Engineer: The target is a fasciclin domain-containing protein from the FCB group.

Target sequence: MKIDTMFRTVLMVWVVSAFVACQQQTSAPEASASTAPTKGQSAVVDPDSKPHILQIALNSPDHTTLVKAVQAAGLEDVLTNAGPLTVFAPTNDAFAQLPEGTLDELLKPENKQTLARIIKFHAAPGKFTEDMLKDGMNLFMASGHYVKVEKKADGTYVHGAKIIGTVEASNGLIHVVDKVMLPPELQ

Starting minibinder: QPETEEELFRELRRHWGFVRRQMLEELERRGDPSLEEYRELYRRSARSFEFMYGLMLESFRARQ

In silico complex, binder last:
């Protein structure tokens, strides 16, 4: 009892001390903007100057529900990864089309794994502009599923969700969609 | 759909290689001015394969 507690406490202190020594050189935003006399050069040639997918979603009034879901699933790092990644981002109106109580249930901590699977079902490895999404194409999603692409007279559909807008990001692409896509095992 | 972890890895590797090659070839064929931006994006994506496999593997194992 006491010995086991002391072992875990000592190990934690040792690891924390190593991190403190390592992060002592990176702890503060000490790089004041005053050291950037060539700011135009960095902003012009640096592809990372664009906002990444998470930043775009955080600043979107139409995607507050998606952001909440990503945070509840603990998947922020999916949207900030180097990519390239294509995210099919349902609007708040798309989430409102789910059966009553469905979203509230998915947001519970005990449903975190199911929520994470749904979020991963909305992300595809690679950067797929709308014209690269061909009719009949099987798109491989981050959840390990294939979904069908359909090109109709009125637009492009992915797993039955219509693309209604597209936003470029530093680590990929966002296609705004009008429905939440659900994996077949959850339908 | 992949039925095993080995199939999942193989499908992702095939997909990743296909996506990189076909996208870059398409942009090059079109003369798209964003070609170098896409090349750079894919060049720095080496860690993204491992990251994507980890995401897929987590969900795959949860379904077992």
């Amino acid at each position: 009892m006491k010995i086991d507690t002391m072992f875990r406490t000592v190990l934690m202190v040792w690891v924390v001390s190593a991190f403190v020594a390592c992060q002592q050189q990176t702890s503060a935003p000490e790089a004041s903007a005053s050291t950037a006399p060539t700011k135009g050069q960095s902003a012009v040639v640096d592809p990372d100057s664009k906002p990444h997918i998470l930043q775009i979603a955080l600043n979107s009034p139409d995607h507050t529900t998606l952001v909440k879901a990503v945070q509840a699933a603990g998947l922020e790092d999916v949207l900030t990864n180097a990519g390239p990644l294509t995210v099919f981002a349902p609007t708040n109106d798309a989430f409102a089309q789910l059966p009553e109580g469905t979203l509230d249930e998915l947001l519970k901590p005990e449903n975190k794994q199911t929520l994470a699977r749904i979020i991963k079902f909305h992300a595809a490895p690679g950067k797929f502009t709308e014209d690269m999404l061909k009719d009949g194409m099987n798109l491989f999603m981050a959840s390990g599923h294939y979904v069908k692409v359909e090109k109709k007279a009125d637009g492009t559909y992915v797993h039955g969700a219509k693309i209604i807008g597209t936003v470029e990001a530093s680590n990929g692409l966002i296609h705004v969609v009008d429905k939440v896509m659900l994996p077949p095992e959850l339908q | 759909q992949p039925e095993t972890e080995e199939e999942l890895f193989r499908e992702l590797r095939r997909h990743w290689g296909f996506v990189r090659r076909q996208m870059l070839e398409e942009l090059e064929r079109r003369g798209d001015p964003s070609l170098e931006e896409y090349r750079e994006l894919y060049r720095r994506s080496a860690r993204s394969f491992e990251f994507m496999y980890g995401l897929m593997l987590e969900s795959f194992r949860a379904r077992q």

Analyst: Every structure and outcome here is a computed prediction, with no laboratory measurement behind it.

Engineer: The first round changes the binder by E11->D, W16->L and E37->D. What do the old residues touch?

Analyst: On the target, E11 meets F140 and hydrogen-bonds to Y146, W16 rests on P84 and P125, and E37 forms a salt bridge with K50. The variant is far superior by the score and becomes the baseline. D11 keeps its contacts and also lies against Y146, L16 only grazes P125, and D37 loses the bridge. The binder repositions, perhaps because smaller side chains let its first helix settle better.

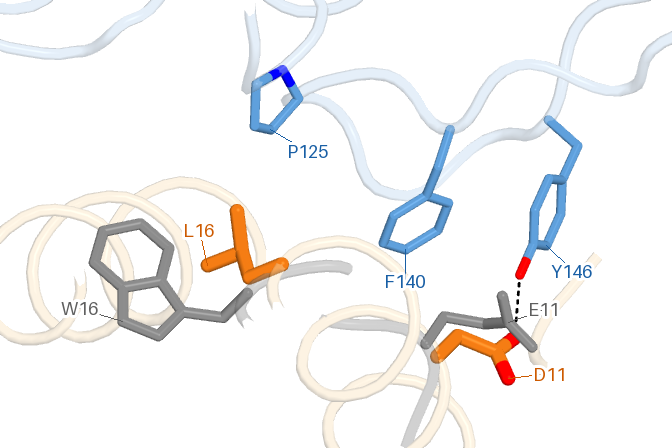
E11->D and W16->L near target P125, F140 and Y146, with the old binder overlaid on the new pose, old side chains gray, new ones orange and target residues blue. Dashes in these pictures mark polar contacts in a single prediction; the description keeps to bonds found in a majority of the models.

Engineer: What about R44->L, A46->D and S59->T?

Analyst: R44 hydrogen-bonds to the target's A82 backbone and S59 to its K120, while A46 has no stable partner. Together the changes are computed to be very unfavorable. No reliable placement emerges, so the cause is unclear.

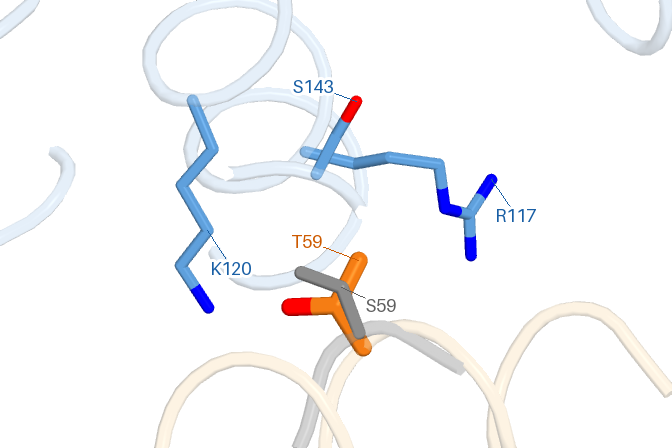
S59->T overlaid on the earlier pose, near target R117, K120 and S143.

Engineer: And R13->F, R43->Y and R63->K?

Analyst: Only R63 engages the target, hydrogen-bonding to H145. This variant is expected to be a much weaker binder, and its position is again uncertain. Lysine may not reproduce arginine's hydrogen bonding, though the added aromatics could also matter.

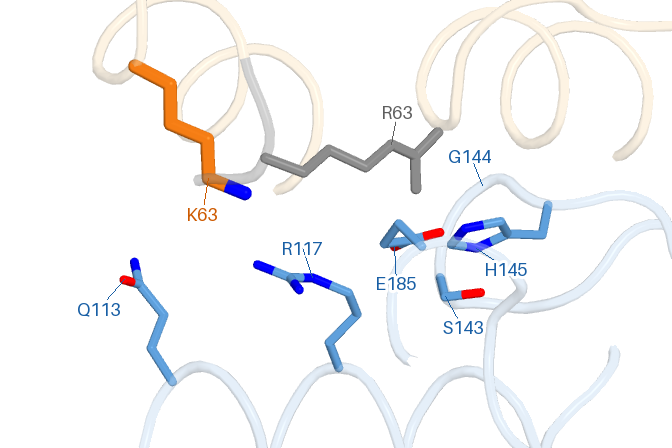
R63->K overlaid on the earlier pose, near target R117, H145 and E185.

Engineer: Next come D11->E, R13->F and M52->F.

Analyst: D11 contacts target F140 and Y146, M52 meets P125, and R13 is free. The score is essentially unchanged, so the baseline stays. The pose moves, E11 retains the contacts, and F13 stays free. F52 adds target L85 and A142, suggesting room for a ring but no evident benefit.

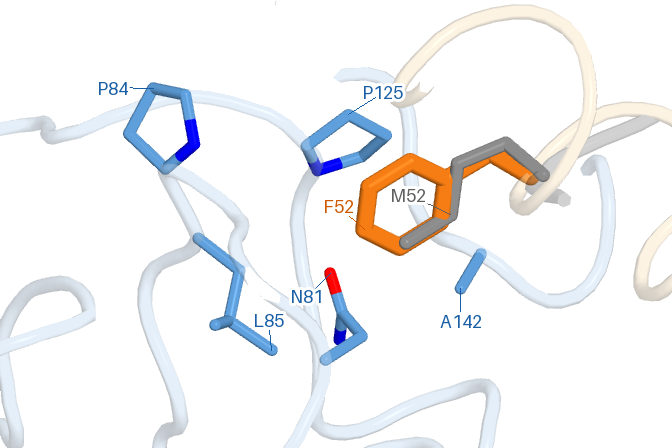
M52->F beside target L85, P125 and A142.

Engineer: How do F9->Y and S48->D fare?

Analyst: F9 has no lasting contact, and S48 just brushes target G83. The pair is predicted to stabilize the complex, and both carry forward. Y9 remains unengaged, while D48 lies against G83 and hydrogen-bonds to target N81. That polar link to the loop is the likelier contributor.

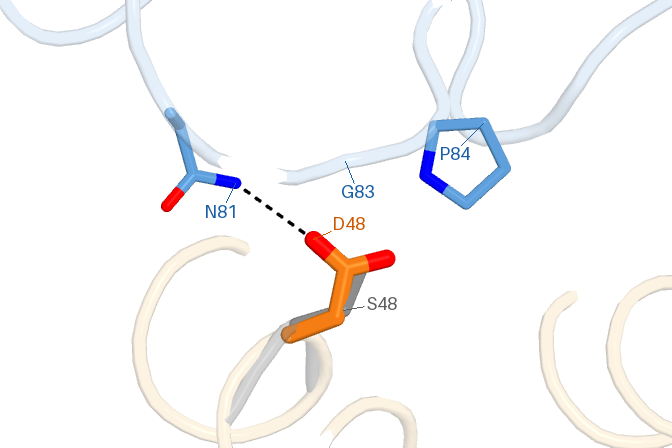
S48->D beside target N81, G83 and P84.

Engineer: Then E28->R, M56->I and R63->Q?

Analyst: E28 is unengaged. M56 covers target F140, A142 and G144, and R63 touches R117, hydrogen-bonds to H145 and pairs with E185. The result is inferior by the score. R28 finds no partner, I56 misses G144, and Q63 keeps only R117. Reduced reach and the lost charge pair could both contribute.

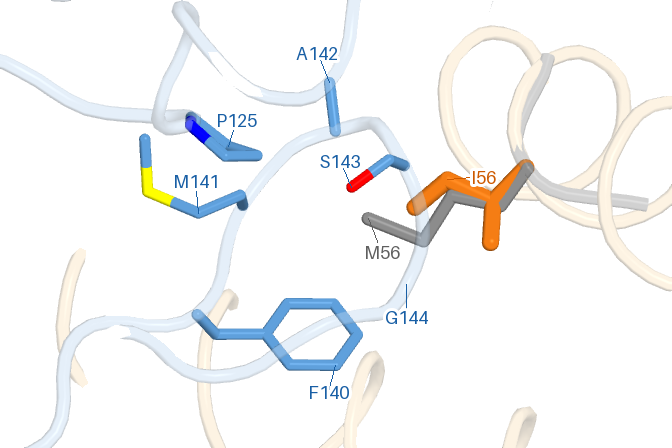
M56->I beside target F140, A142 and G144.

Engineer: What if M56->I comes with D11->S instead?

Analyst: D11 meets target F140 and Y146, and M56 spans F140, A142 and G144. This pair is predicted to destabilize the complex greatly. In a shifted pose, S11 preserves the contacts, including the Y146 hydrogen bond, while I56 again misses G144. Branched isoleucine may fit poorly, but the contacts don't explain so large a drop.

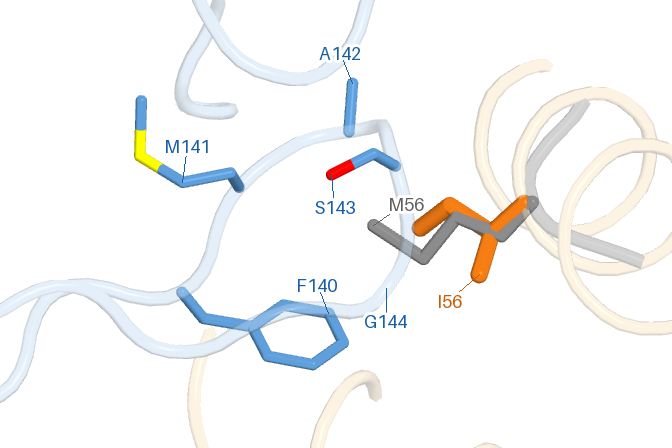
M56->I near target F140, A142 and G144, with the old binder overlaid on the new pose.

Engineer: Consider F18->H, V19->T and M56->A.

Analyst: F18 rests on target F128, V19 on G126, and M56 on the F140 patch. The combination is far inferior by the score. H18 and T19 keep their partners, and T19 adds target P84, but A56 has only a backbone hydrogen bond to A142. All three reduce hydrophobic surface, which probably matters here.

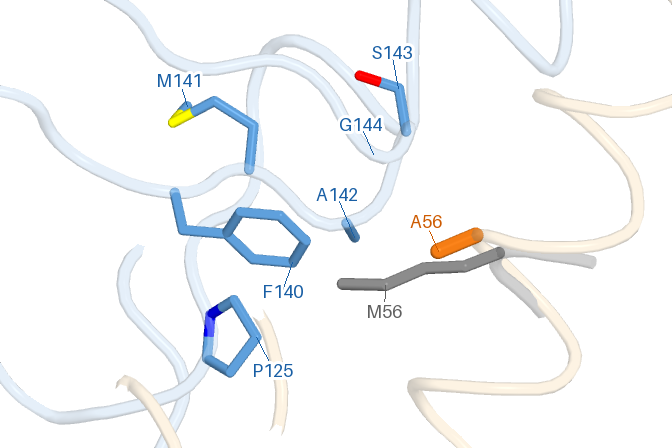
M56->A beside target F140, A142 and G144.

Engineer: What happens with L12->A, F18->L and D48->Q?

Analyst: On the target, L12 contacts F140, F18 contacts F128, and D48 touches G83 and hydrogen-bonds to N81. A stronger binder is expected, and this becomes the baseline. A12 only skims F140, L18 holds F128, and Q48 hydrogen-bonds to the G83 and P84 backbone. Glutamine's amide may suit that loop because it can donate hydrogen bonds. Binder L16 and V19 also gain contacts, although R63 loses its salt bridge, so the credit can't be assigned.

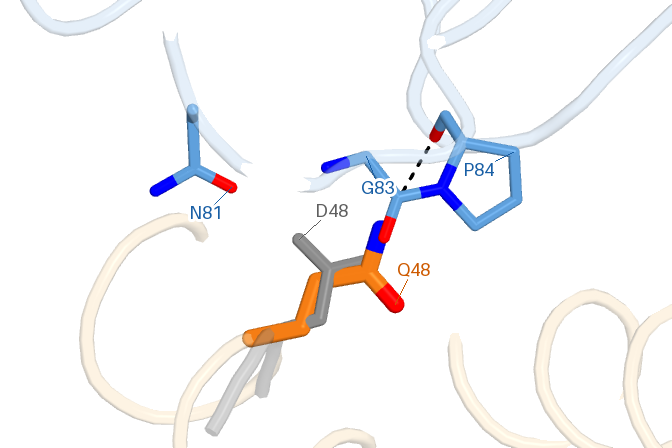
D48->Q beside target N81, G83 and P84.

Engineer: How about L16->H, L18->I and L55->K?

Analyst: L16 lies on target P125 and L18 on F128. L55 nestles against V78 and K120, with a backbone hydrogen bond to the latter. The set is computed to be strongly unfavorable. The binder shifts: I18 retains F128, H16 disengages, and K55 merely grazes target G144. Lysine likely suits neither hydrophobic V78 nor positive K120.

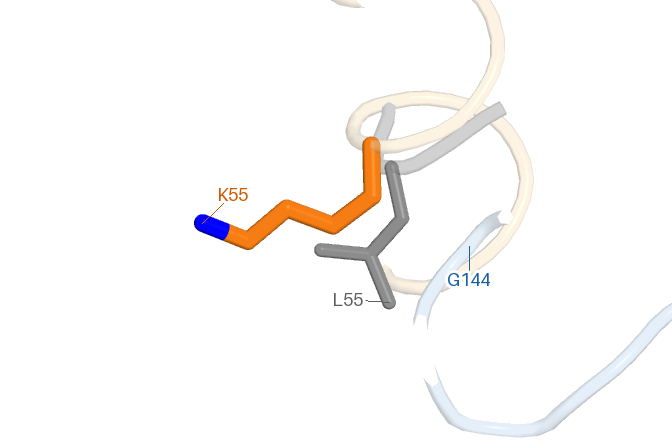
L55->K near target G144, with the old binder overlaid on the new pose.

Engineer: And L16->F, Q22->K and M56->V?

Analyst: L16 touches target P125, and Q22 hydrogen-bonds to the K127 backbone. M56 now reaches P125, F140 and A142 through G144. Weaker binding is predicted. F16 keeps P125, K22 trades its bond for contact with target M132, and V56 retains only F140 and A142. Valine seems too short for this patch.

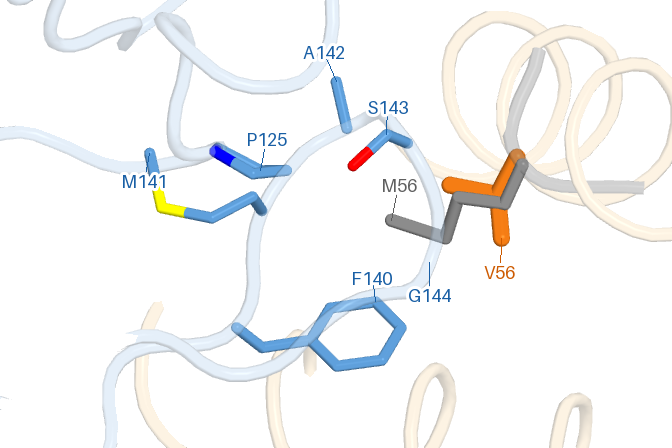
M56->V beside target P125, F140 and A142.

Engineer: Next are H15->R, M56->R and S59->D.

Analyst: H15 hydrogen-bonds to the target's P125 backbone and touches F128 and F140. M56 covers the neighboring patch, while S59 bonds to K120 and meets S143. The changes are predicted to be heavily destabilizing, leaving no dependable pose. Burying two arginines against largely nonpolar surface is a plausible cause.

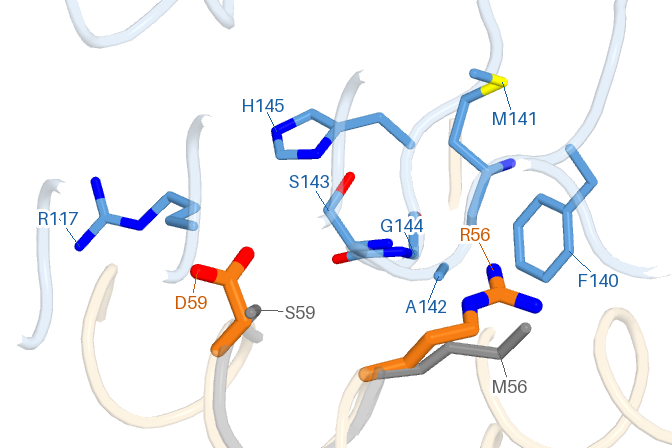
M56->R and S59->D overlaid on the earlier pose, near target R117, F140 and S143.

Engineer: What of M52->G, S59->T and F60->Y?

Analyst: M52 sits on target P125, S59 meets K120 and S143, and F60 brushes S143. The baseline is superior by the score. T59 keeps its partners and adds target R117, Y60 disengages, and G52 hardly reaches A142. Glycine gives up the P125 contact and may loosen the second helix.

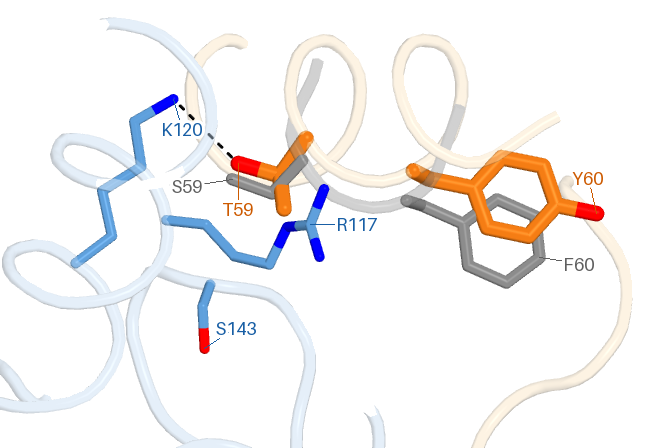
S59->T and F60->Y near target R117, K120 and S143.

Engineer: Suppose H15->I, V19->M and S59->Y.

Analyst: H15 meets target P125, F128 and F140, V19 meets P84, P125 and G126, and S59 meets K120 and S143. This is computed to be unfavorable. The pose moves, I15 loses F128 and its hydrogen bond, and M19 loses G126. Y59 leaves K120 for a broader patch and bonds to target E185, which apparently fails to compensate.

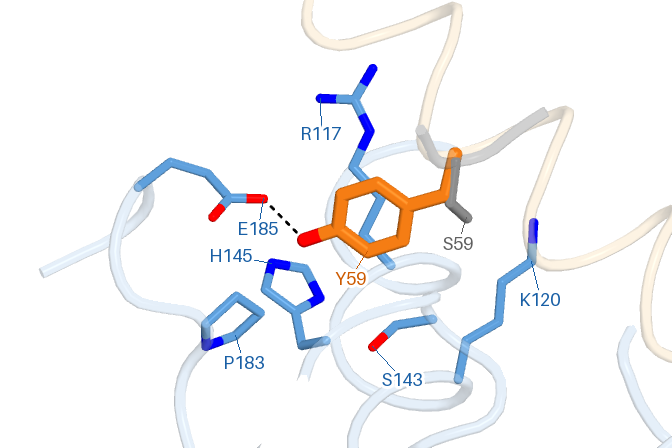
S59->Y near target K120, H145 and E185, with the old binder overlaid on the new pose.

Engineer: And L8->M with E58->F?

Analyst: L8 touches target G144, and E58 forms a salt bridge with K120. The expectation is a far weaker binder. M8 keeps G144, but F58 scarcely meets K120, and binder M56 loses its backbone bond to target A142. The missing charge pair is the likelier cause.

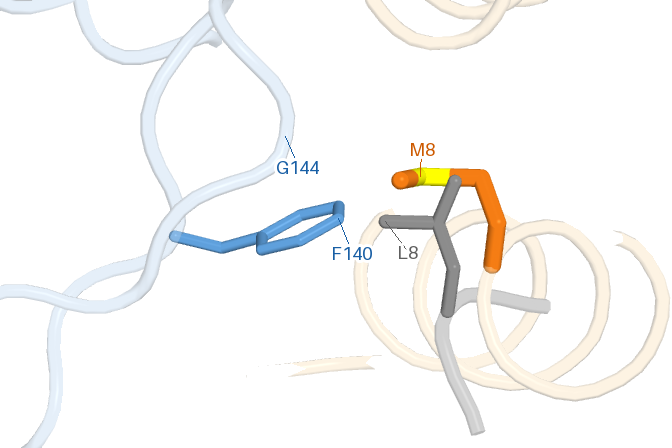
L8->M beside target F140 and G144.

Engineer: Which design is best overall?

Analyst: The one from round nine, far superior to the start by the score, with a confidently predicted interface. It carries F9->Y, E11->D, L12->A, W16->L, F18->L, E37->D and S48->Q.

Final sequence: QPETEEELYRDARRHLGLVRRQMLEELERRGDPSLEDYRELYRRSARQFEFMYGLMLESFRARQ

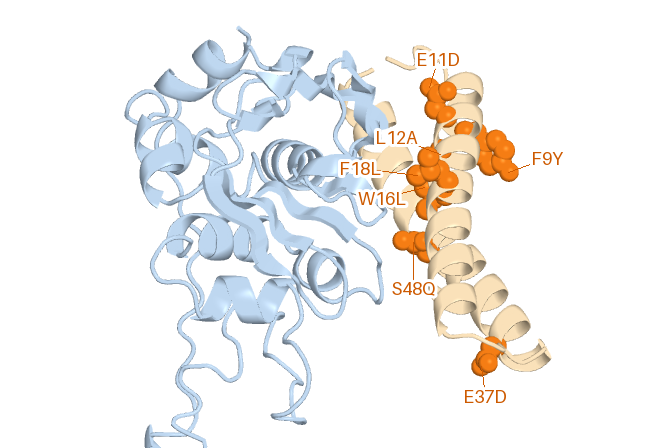
The final complex, with the target pale blue, the binder pale orange and side chains differing from the start as orange spheres.

Engineer: What does this target want from a binder?

Analyst: Changes always come in groups, so individual preferences are inferred. On the first helix, the predictions favor D11 or E11 against target Y146, H15 bonding to the P125 backbone, and modest hydrophobic residues at 16, 18 and 19 over P125, F128 and P84.

On the second helix, they favor Q48 bonding to the target's G83 and P84 backbone, hydrophobic side chains at 52 and 55 against P125 and V78, and E58 and S59 engaging K120. Long, unbranched M56 suits the patch around target F140, and R63 lies by H145 and E185. Every variant replacing M56 or S59 fares worse.

They disfavor shortening or branching binder position 56, putting positive charge at 15, 55 or 56, and giving up the salt bridge to target K120.